Engineer: Which surface of the target, desulfoferrodoxin from Oscillospiraceae, does this 93-residue minibinder cover?

Target sequence: MRQTKESLQFLTSDQCPGFAIVPWGLDAPLMCCGQQLQKLVPGQVDAAVEKHQPVVLRQDDTVTVEVGQNHHPMGEEHLIDWVFLQTDCGGHYHLLTAQSQPVCQFVLAPGESPVAVYAHCNLHGLWRQDI

Starting binder: QLIRARARIRDDRFNRRRPQRTRELIQGRDRFRLIVELLDGVADEDEEVRLNITVRPSFDEDEGEGAERVFEAVDERSGRRARVIVRRLPRRQ

Folding the sequences together gives this model.
Amino acid sequence: MRQTKESLQFLTSDQCPGFAIVPWGLDAPLMCCGQQLQKLVPGQVDAAVEKHQPVVLRQDDTVTVEVGQNHHPMGEEHLIDWVFLQTDCGGHYHLLTAQSQPVCQFVLAPGESPVAVYAHCNLHGLWRQDI
Amino acid sequence: QLIRARARIRDDRFNRRRPQRTRELIQGRDRFRLIVELLDGVADEDEEVRLNITVRPSFDEDEGEGAERVFEAVDERSGRRARVIVRRLPRRQ
């Protein structure tokens, strides 16, 4: 009787450039600087799927993520700035900079199963690939 | 459908198997097994060859899980020949 649930949230503010990861959904809003943080919704921004949809490669305990099928540009004003791997028991994040390719790797613990990958573009929002 | 078959392959002469690397690729609703196999030359024992090969497999809608496509290509950077095998896997559900 436990309903399938997706409690993981990513929140942002238009007052500052940061973001918050909320692994467990809250019943009340989170506030920053007198304003409610806003939830990022995957795929809400209409942009090129071939550059934003994460591609996942798995080998043994390694998960490699490329964003996307055609690599997204990486520059100071437009980039994929982070990637998050959700697993059945937690999550891993990887921050990216303009100096890197939009690619990263994660290593899973024994018995840890990947669930989904999220990638964030600073201009075109959040994107999700189920695993 | 465009697939980049990237691999780092080490040739071990004391192991009689052809050098290869196998990965699972998840892209949209599709899942694939990629096998990248180095076809030519014997590298130094300790050399790791990095391959970056793009293939464009086409599967009919009525082809089932397990369908394969085989490509032979030359890696642009290294000049090495490789075989790329793309096999459809069951969707996760």

Analyst: Mainly the strand from target Val55 to Gln59, flanked by Glu66, Gln69 and His71 on one side and Gln129 and Ile131 on the other. The binder's second strand pairs with it through backbone hydrogen bonds. All structures and binding effects here are computed, and none has been checked by experiment. Each round starts from the best design so far, the parent sequence.

Engineer: Is binder Ile26 to Leu, together with Gly28 to Leu, a gain or a loss for binding?

Analyst: A large predicted loss. Binder Ile26, in the second strand, pairs with the backbone of target Val56 and nestles against Val56, Arg58, Gln129 and Ile131. In the following loop, the Gly28 backbone hydrogen-bonds to target Gln129. The variant cannot be placed reliably, and this round alone cannot separate the replacements.

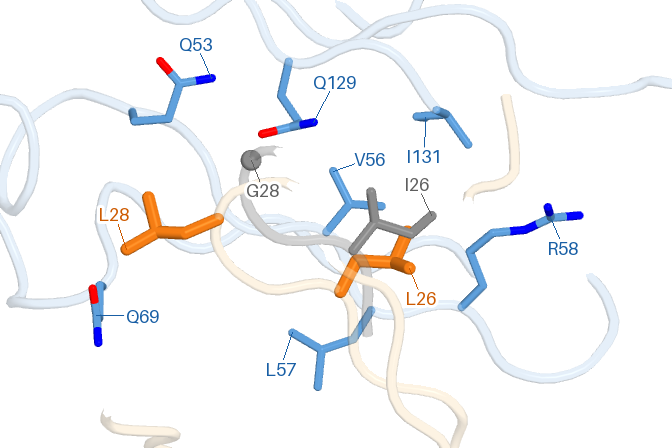
Ile26 to Leu and Gly28 to Leu overlaid on the parent pose, with old side chains gray, new ones orange, and target residues including Val56, Gln129 and Ile131 blue. Throughout, dashed lines are the polar contacts of just the one model drawn; the text counts only contacts that most of the models share.

Engineer: Suppose Ile26 to Met is introduced. What happens to binding?

Analyst: It probably weakens. The modeled complex becomes uncertain. Methionine is hydrophobic but flexible and unbranched, so it may fit between target Val56 and Ile131 less snugly than isoleucine.

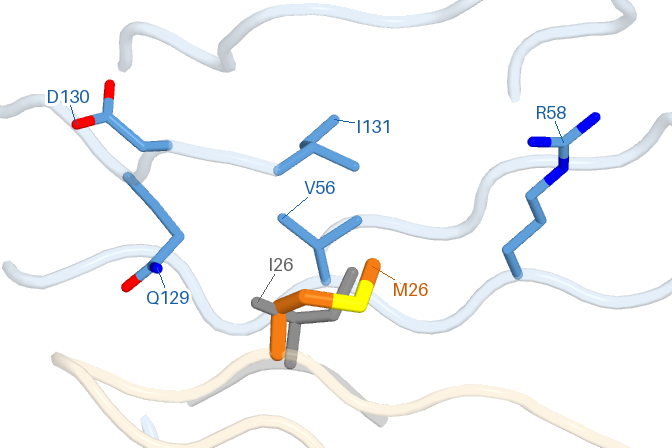
Ile26 to Met beside target Val56, Arg58 and Ile131.

Engineer: Does Ile26 to Leu alone improve binding?

Analyst: No, a large regression is predicted, again without a dependable pose. Leucine only moves the branch one carbon outward, so greasiness seems insufficient. Isoleucine's branch next to the backbone, which methionine also lacks, may support both the strand and its fit.

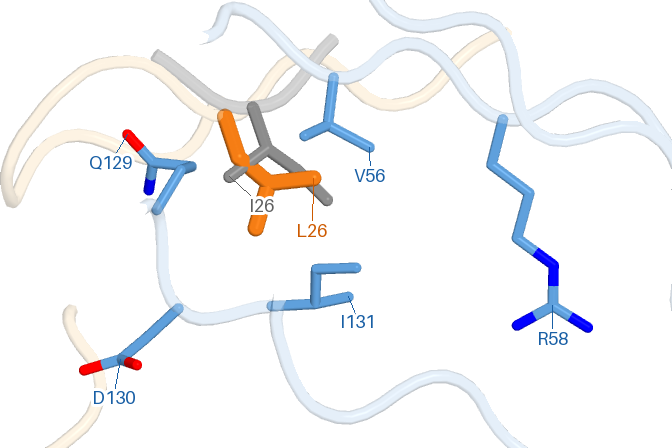
Ile26 to Leu among target Val56, Gln129 and Ile131.

Engineer: Suppose Leu25 to Ala is present. Is this a poorer binder?

Analyst: Yes, a poorer one in the predictions. Binder Leu25 lies on the strand's opposite face, against target Val55 and Leu57. With alanine, the binder's placement is unclear, perhaps because a methyl group covers too little of that hydrophobic patch.

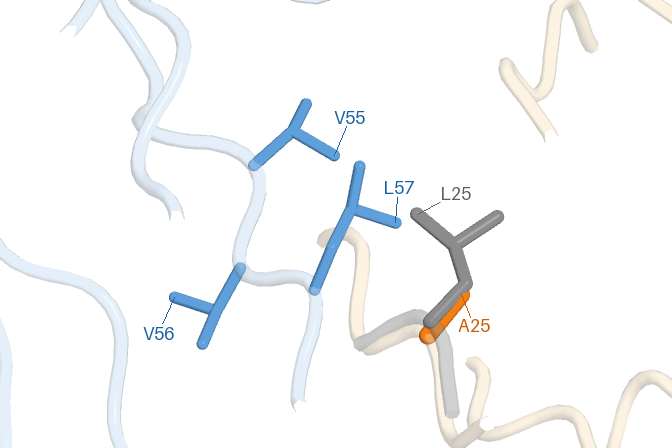
Leu25 to Ala opposite target Val55 and Leu57.

Engineer: What do you anticipate from Arg92 to Lys?

Analyst: Essentially no change in predicted binding. In this binder loop, either residue rests against target Ile131 and hydrogen-bonds to its backbone. Both are long and positive, which may make them interchangeable. Ties leave the parent sequence unchanged.

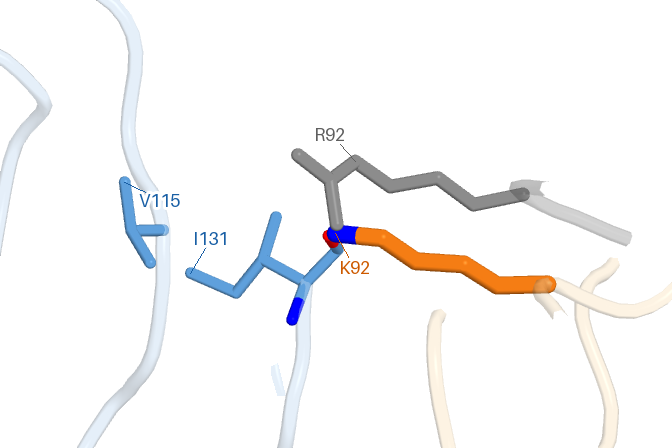
Arg92 to Lys near target Val115 and Ile131.

Engineer: Is Glu24 to Trp a gain or a loss?

Analyst: Seemingly a heavy loss in modeled binding. Binder Glu24 pairs backbone to backbone with target Arg58, and the variant has no trustworthy pose. Tryptophan could in principle make that bond, so its bulk, or the removal of negative charge near the arginine, may be responsible.

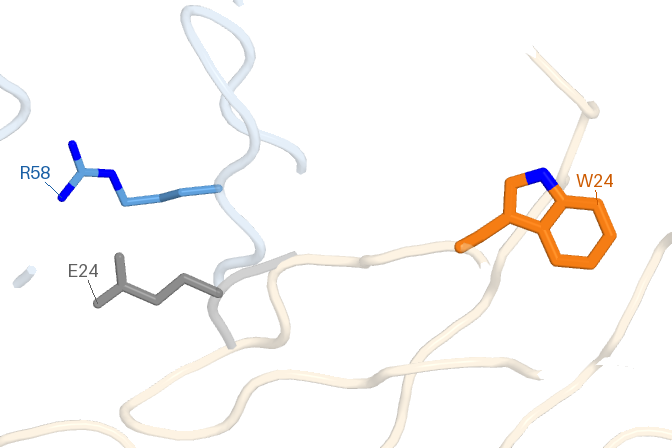
Glu24 to Trp overlaid on the parent pose beside target Arg58.

Engineer: Suppose Ile26 to Leu comes with Arg92 to Val. What happens?

Analyst: Binding is expected to weaken sharply. Both original binder residues touch target Ile131, and the variant's contacts cannot be established. Leucine already does badly alone, so valine evidently offers no rescue, though its own effect is unknown.

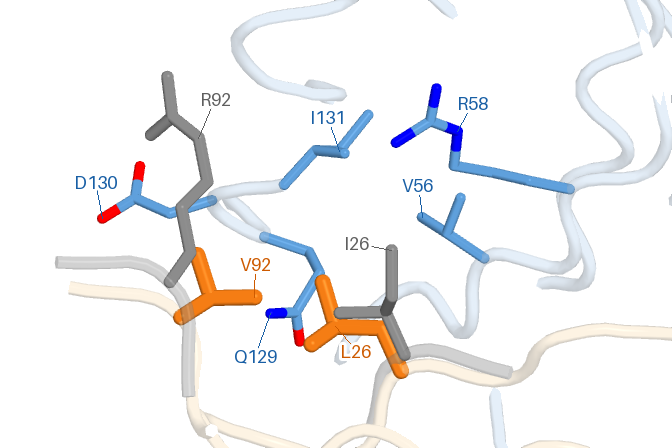
Ile26 to Leu and Arg92 to Val overlaid on the parent pose near target Val56 and Ile131.

Engineer: Does Leu25 to Val represent an improvement?

Analyst: No, predicted binding is neither better nor worse. Valine keeps the contact with target Leu57 but gives up Val55. Considering the alanine result, a branched hydrophobic group large enough to reach Leu57 may suffice.

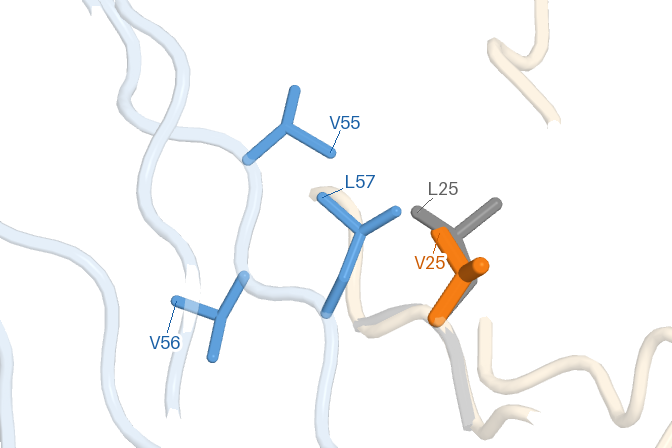
Leu25 to Val facing target Val55 and Leu57.

Engineer: With Gln27 to Gly, does the binder become poorer?

Analyst: Yes, much poorer by prediction. Binder Gln27 ends the second strand, lying against target Val55 and Gln69. Glycine removes that side chain and loosens the backbone, either of which could explain why no convincing complex emerges.

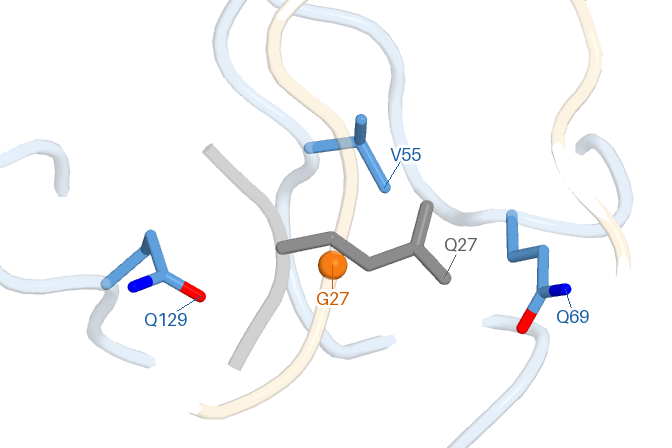
Gln27 to Gly overlaid on the parent pose near target Val55, Gln69 and Gln129.

Engineer: What outcome do you expect from Leu2 to Phe?

Analyst: Much the same computed binding. Leu2, in the binder's first strand, touches target Gln69. Phenylalanine keeps that contact, adds a backbone hydrogen bond to it and reaches Asn70, while binder Arg4 gains a salt bridge to target Glu66. These additions bring no clear benefit, so the starting design remains the parent sequence.

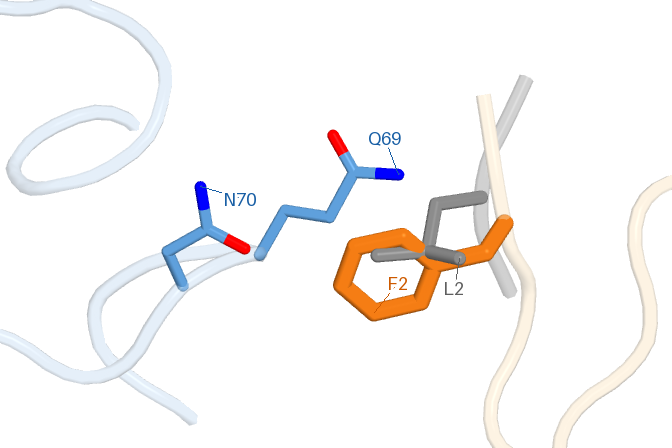
Leu2 to Phe beside target Gln69 and Asn70.

Engineer: In your view, is Arg4 to Pro a gain or a loss?

Analyst: A predicted gain, and it joins the parent sequence. Binder Arg4, in the first strand, hydrogen-bonds to the backbone of target Gln69, whereas proline bonds to Gln69 through its own backbone. Binder Arg6 now reaches the Gln69 backbone, and binder Arg8 gains a salt bridge to target Glu66 and a hydrogen bond to His71. Binder Arg21 stops leaning on target Gln59. Proline often disrupts strands, but here its rigidity may help position the nearby arginines.

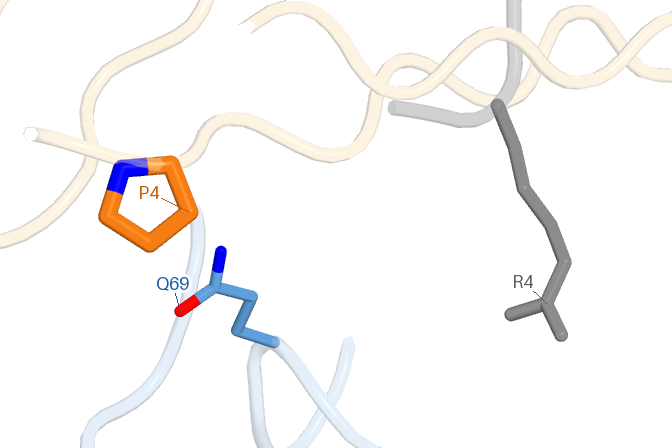
Arg4 to Pro beside target Gln69, with the earlier binder overlaid on the variant's pose.

Engineer: Suppose Ala5 to Asn is introduced. How does binding respond?

Analyst: Probably little change at all is to be expected. Either residue in this first-strand position only grazes target Gln69. Binder Pro4 loses its backbone bond to Gln69, suggesting that this bond alone is not decisive. Alanine stays.

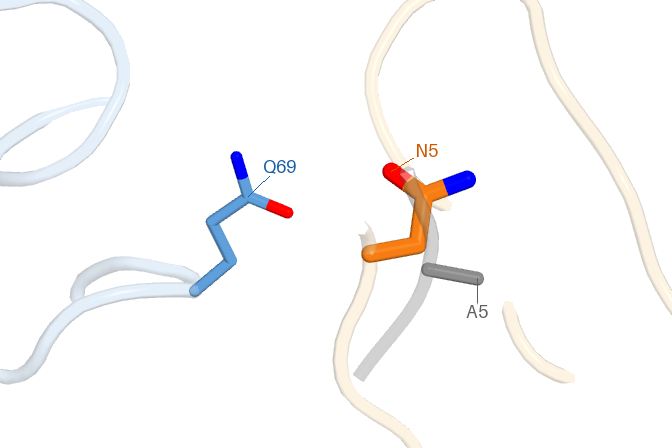
Ala5 to Asn near target Gln69.

Engineer: Does Pro90 to Lys improve binding?

Analyst: No, the prediction is level. Neither residue in this binder loop makes lasting contact with the target, so the added charge apparently finds no partner.

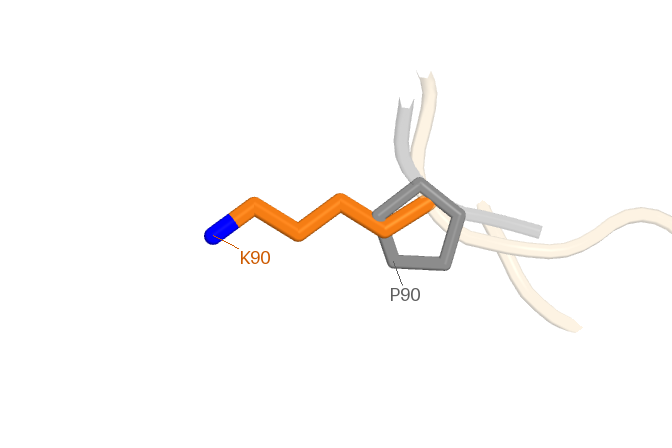
Pro90 to Lys, with no target residue close enough to show.

Engineer: Suppose Arg23 to Tyr is present. Is the binder poorer?

Analyst: No, it is predicted to be better, and tyrosine is carried forward. In the parent sequence, Arg23 on the second strand touches and hydrogen-bonds to target Gln59. Tyrosine gives up that bond but lies against both Leu57 and Gln59, while binder Gln27 gains a hydrogen bond to target Gln69. An aromatic ring plausibly covers the leucine better than a flexible, charged chain does.

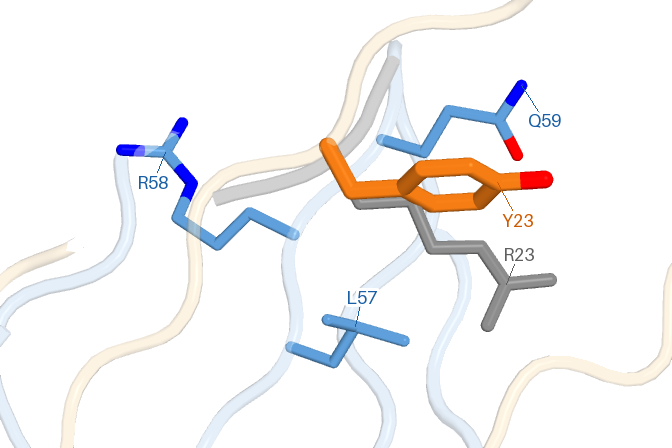
Arg23 to Tyr alongside target Leu57, Arg58 and Gln59.

Engineer: What do you anticipate from binder Asp30 to Asn together with Pro57 to Phe?

Analyst: An improvement in modeled binding, so both enter the parent sequence. They sit in the binder's third and fourth strands, respectively, without persistent target contact before or after. Elsewhere, binder Asp11 gains a hydrogen bond to target Gln59. An effect through the binder's fold is possible, but the contacts do not settle the cause, and neither replacement can take individual credit.

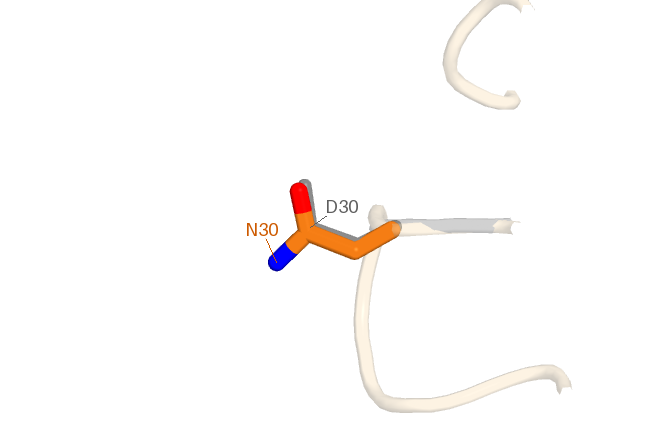
Asp30 to Asn, with no target residue near enough to draw.

Engineer: Is Leu25 to Lys with Gln27 to Glu a gain or a loss?

Analyst: A large loss, as computed. Binder Lys25 still touches target Val55 and Leu57 and adds a hydrogen bond to Gln69, while binder Glu27 keeps the contacts with Val55 and Gln69. Binder Arg10 gains a salt bridge to target Glu66, but binder Asp11 loses its bond to Gln59, and binder Ile26 no longer meets Arg58. Burying charges against a hydrophobic patch may be costly, though either replacement could dominate.

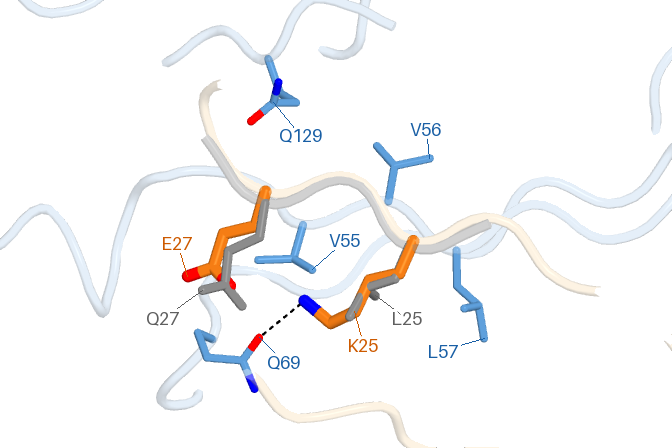
Leu25 to Lys and Gln27 to Glu by target Val55, Leu57 and Gln69.

Engineer: Suppose Ala43 to Gly is introduced. What happens?

Analyst: Predicted binding hardly moves. This binder loop position has no regular contact with the target either way, so the methyl group seems dispensable.

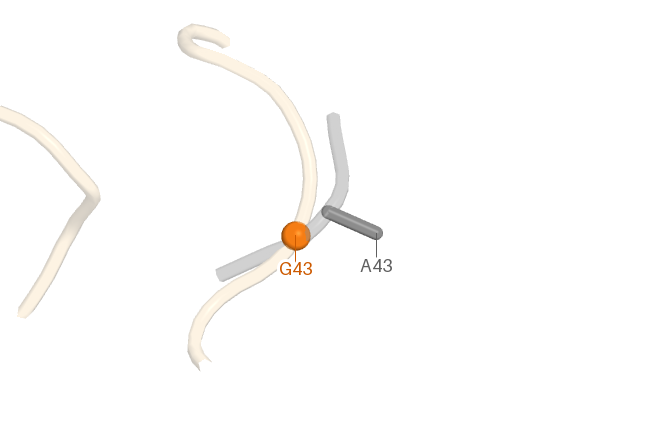
Ala43 to Gly, with no target residue nearby to show.

Engineer: Does Val74 to Leu represent an improvement?

Analyst: No, binding is expected to be about the same. Neither hydrophobic residue engages the target consistently from the binder's fifth strand, and valine stays.

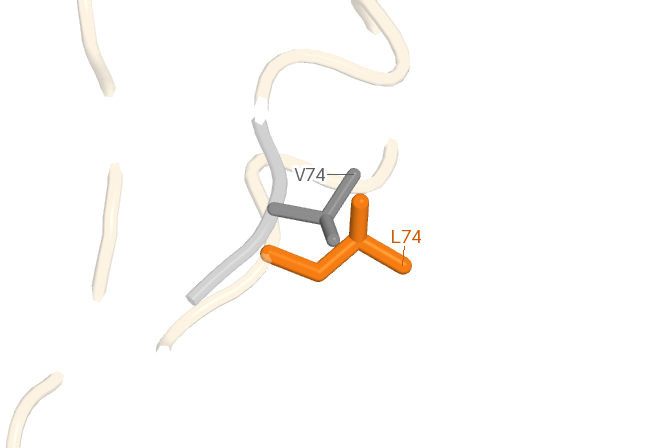
Val74 to Leu, with no target residue in drawing range.

Engineer: Which design is best overall?

Analyst: The one carrying Arg4 to Pro, Arg23 to Tyr, Asp30 to Asn and Pro57 to Phe. Its predicted binding is far better than the starting design's, and its interface is modeled with confidence.

Final binder: QLIPARARIRDDRFNRRRPQRTYELIQGRNRFRLIVELLDGVADEDEEVRLNITVRFSFDEDEGEGAERVFEAVDERSGRRARVIVRRLPRRQ

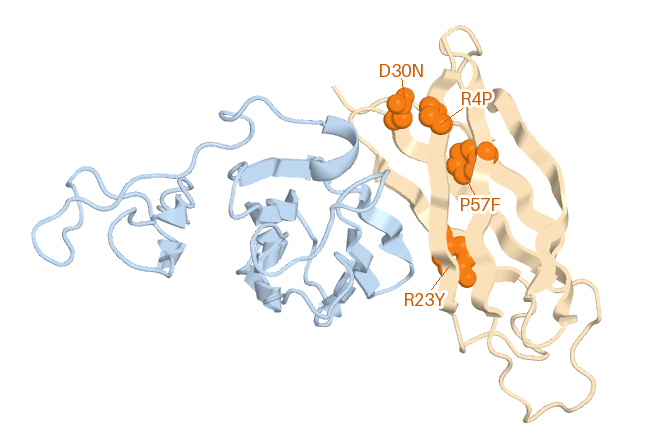
The final complex, with the target pale blue, the binder pale orange and side chains that differ from the start as orange spheres.

Engineer: What does this target want from a binder?

Analyst: The predictions favor a strand whose Glu24 and Ile26 pair with the backbone of target Arg58 and Val56. Binder position 26 prefers isoleucine over even its close relatives. On the other face, they favor tyrosine at 23 over target Leu57 and Gln59, leucine or valine at 25, and glutamine at 27 against target Val55 and Gln69.

Around that core, binder Pro4 and Gly28 offer backbone bonds to target Gln69 and Gln129, and arginine or lysine at 92 meets target Ile131. In the final model, binder Arg8 lies against target Glu66 and His71, and binder Asp11 bonds to Gln59. Binder Arg13 and Arg21 form salt bridges with target Asp61 and Asp60, though no round tests these directly.

The predictions argue against leucine or methionine at 26, tryptophan at 24, trimming 25 to alanine or 27 to glycine, and placing lysine and glutamate together at 25 and 27. They favor preserving the shape and hydrophobic fit of the paired strand, since extra contacts at its edges do not always help.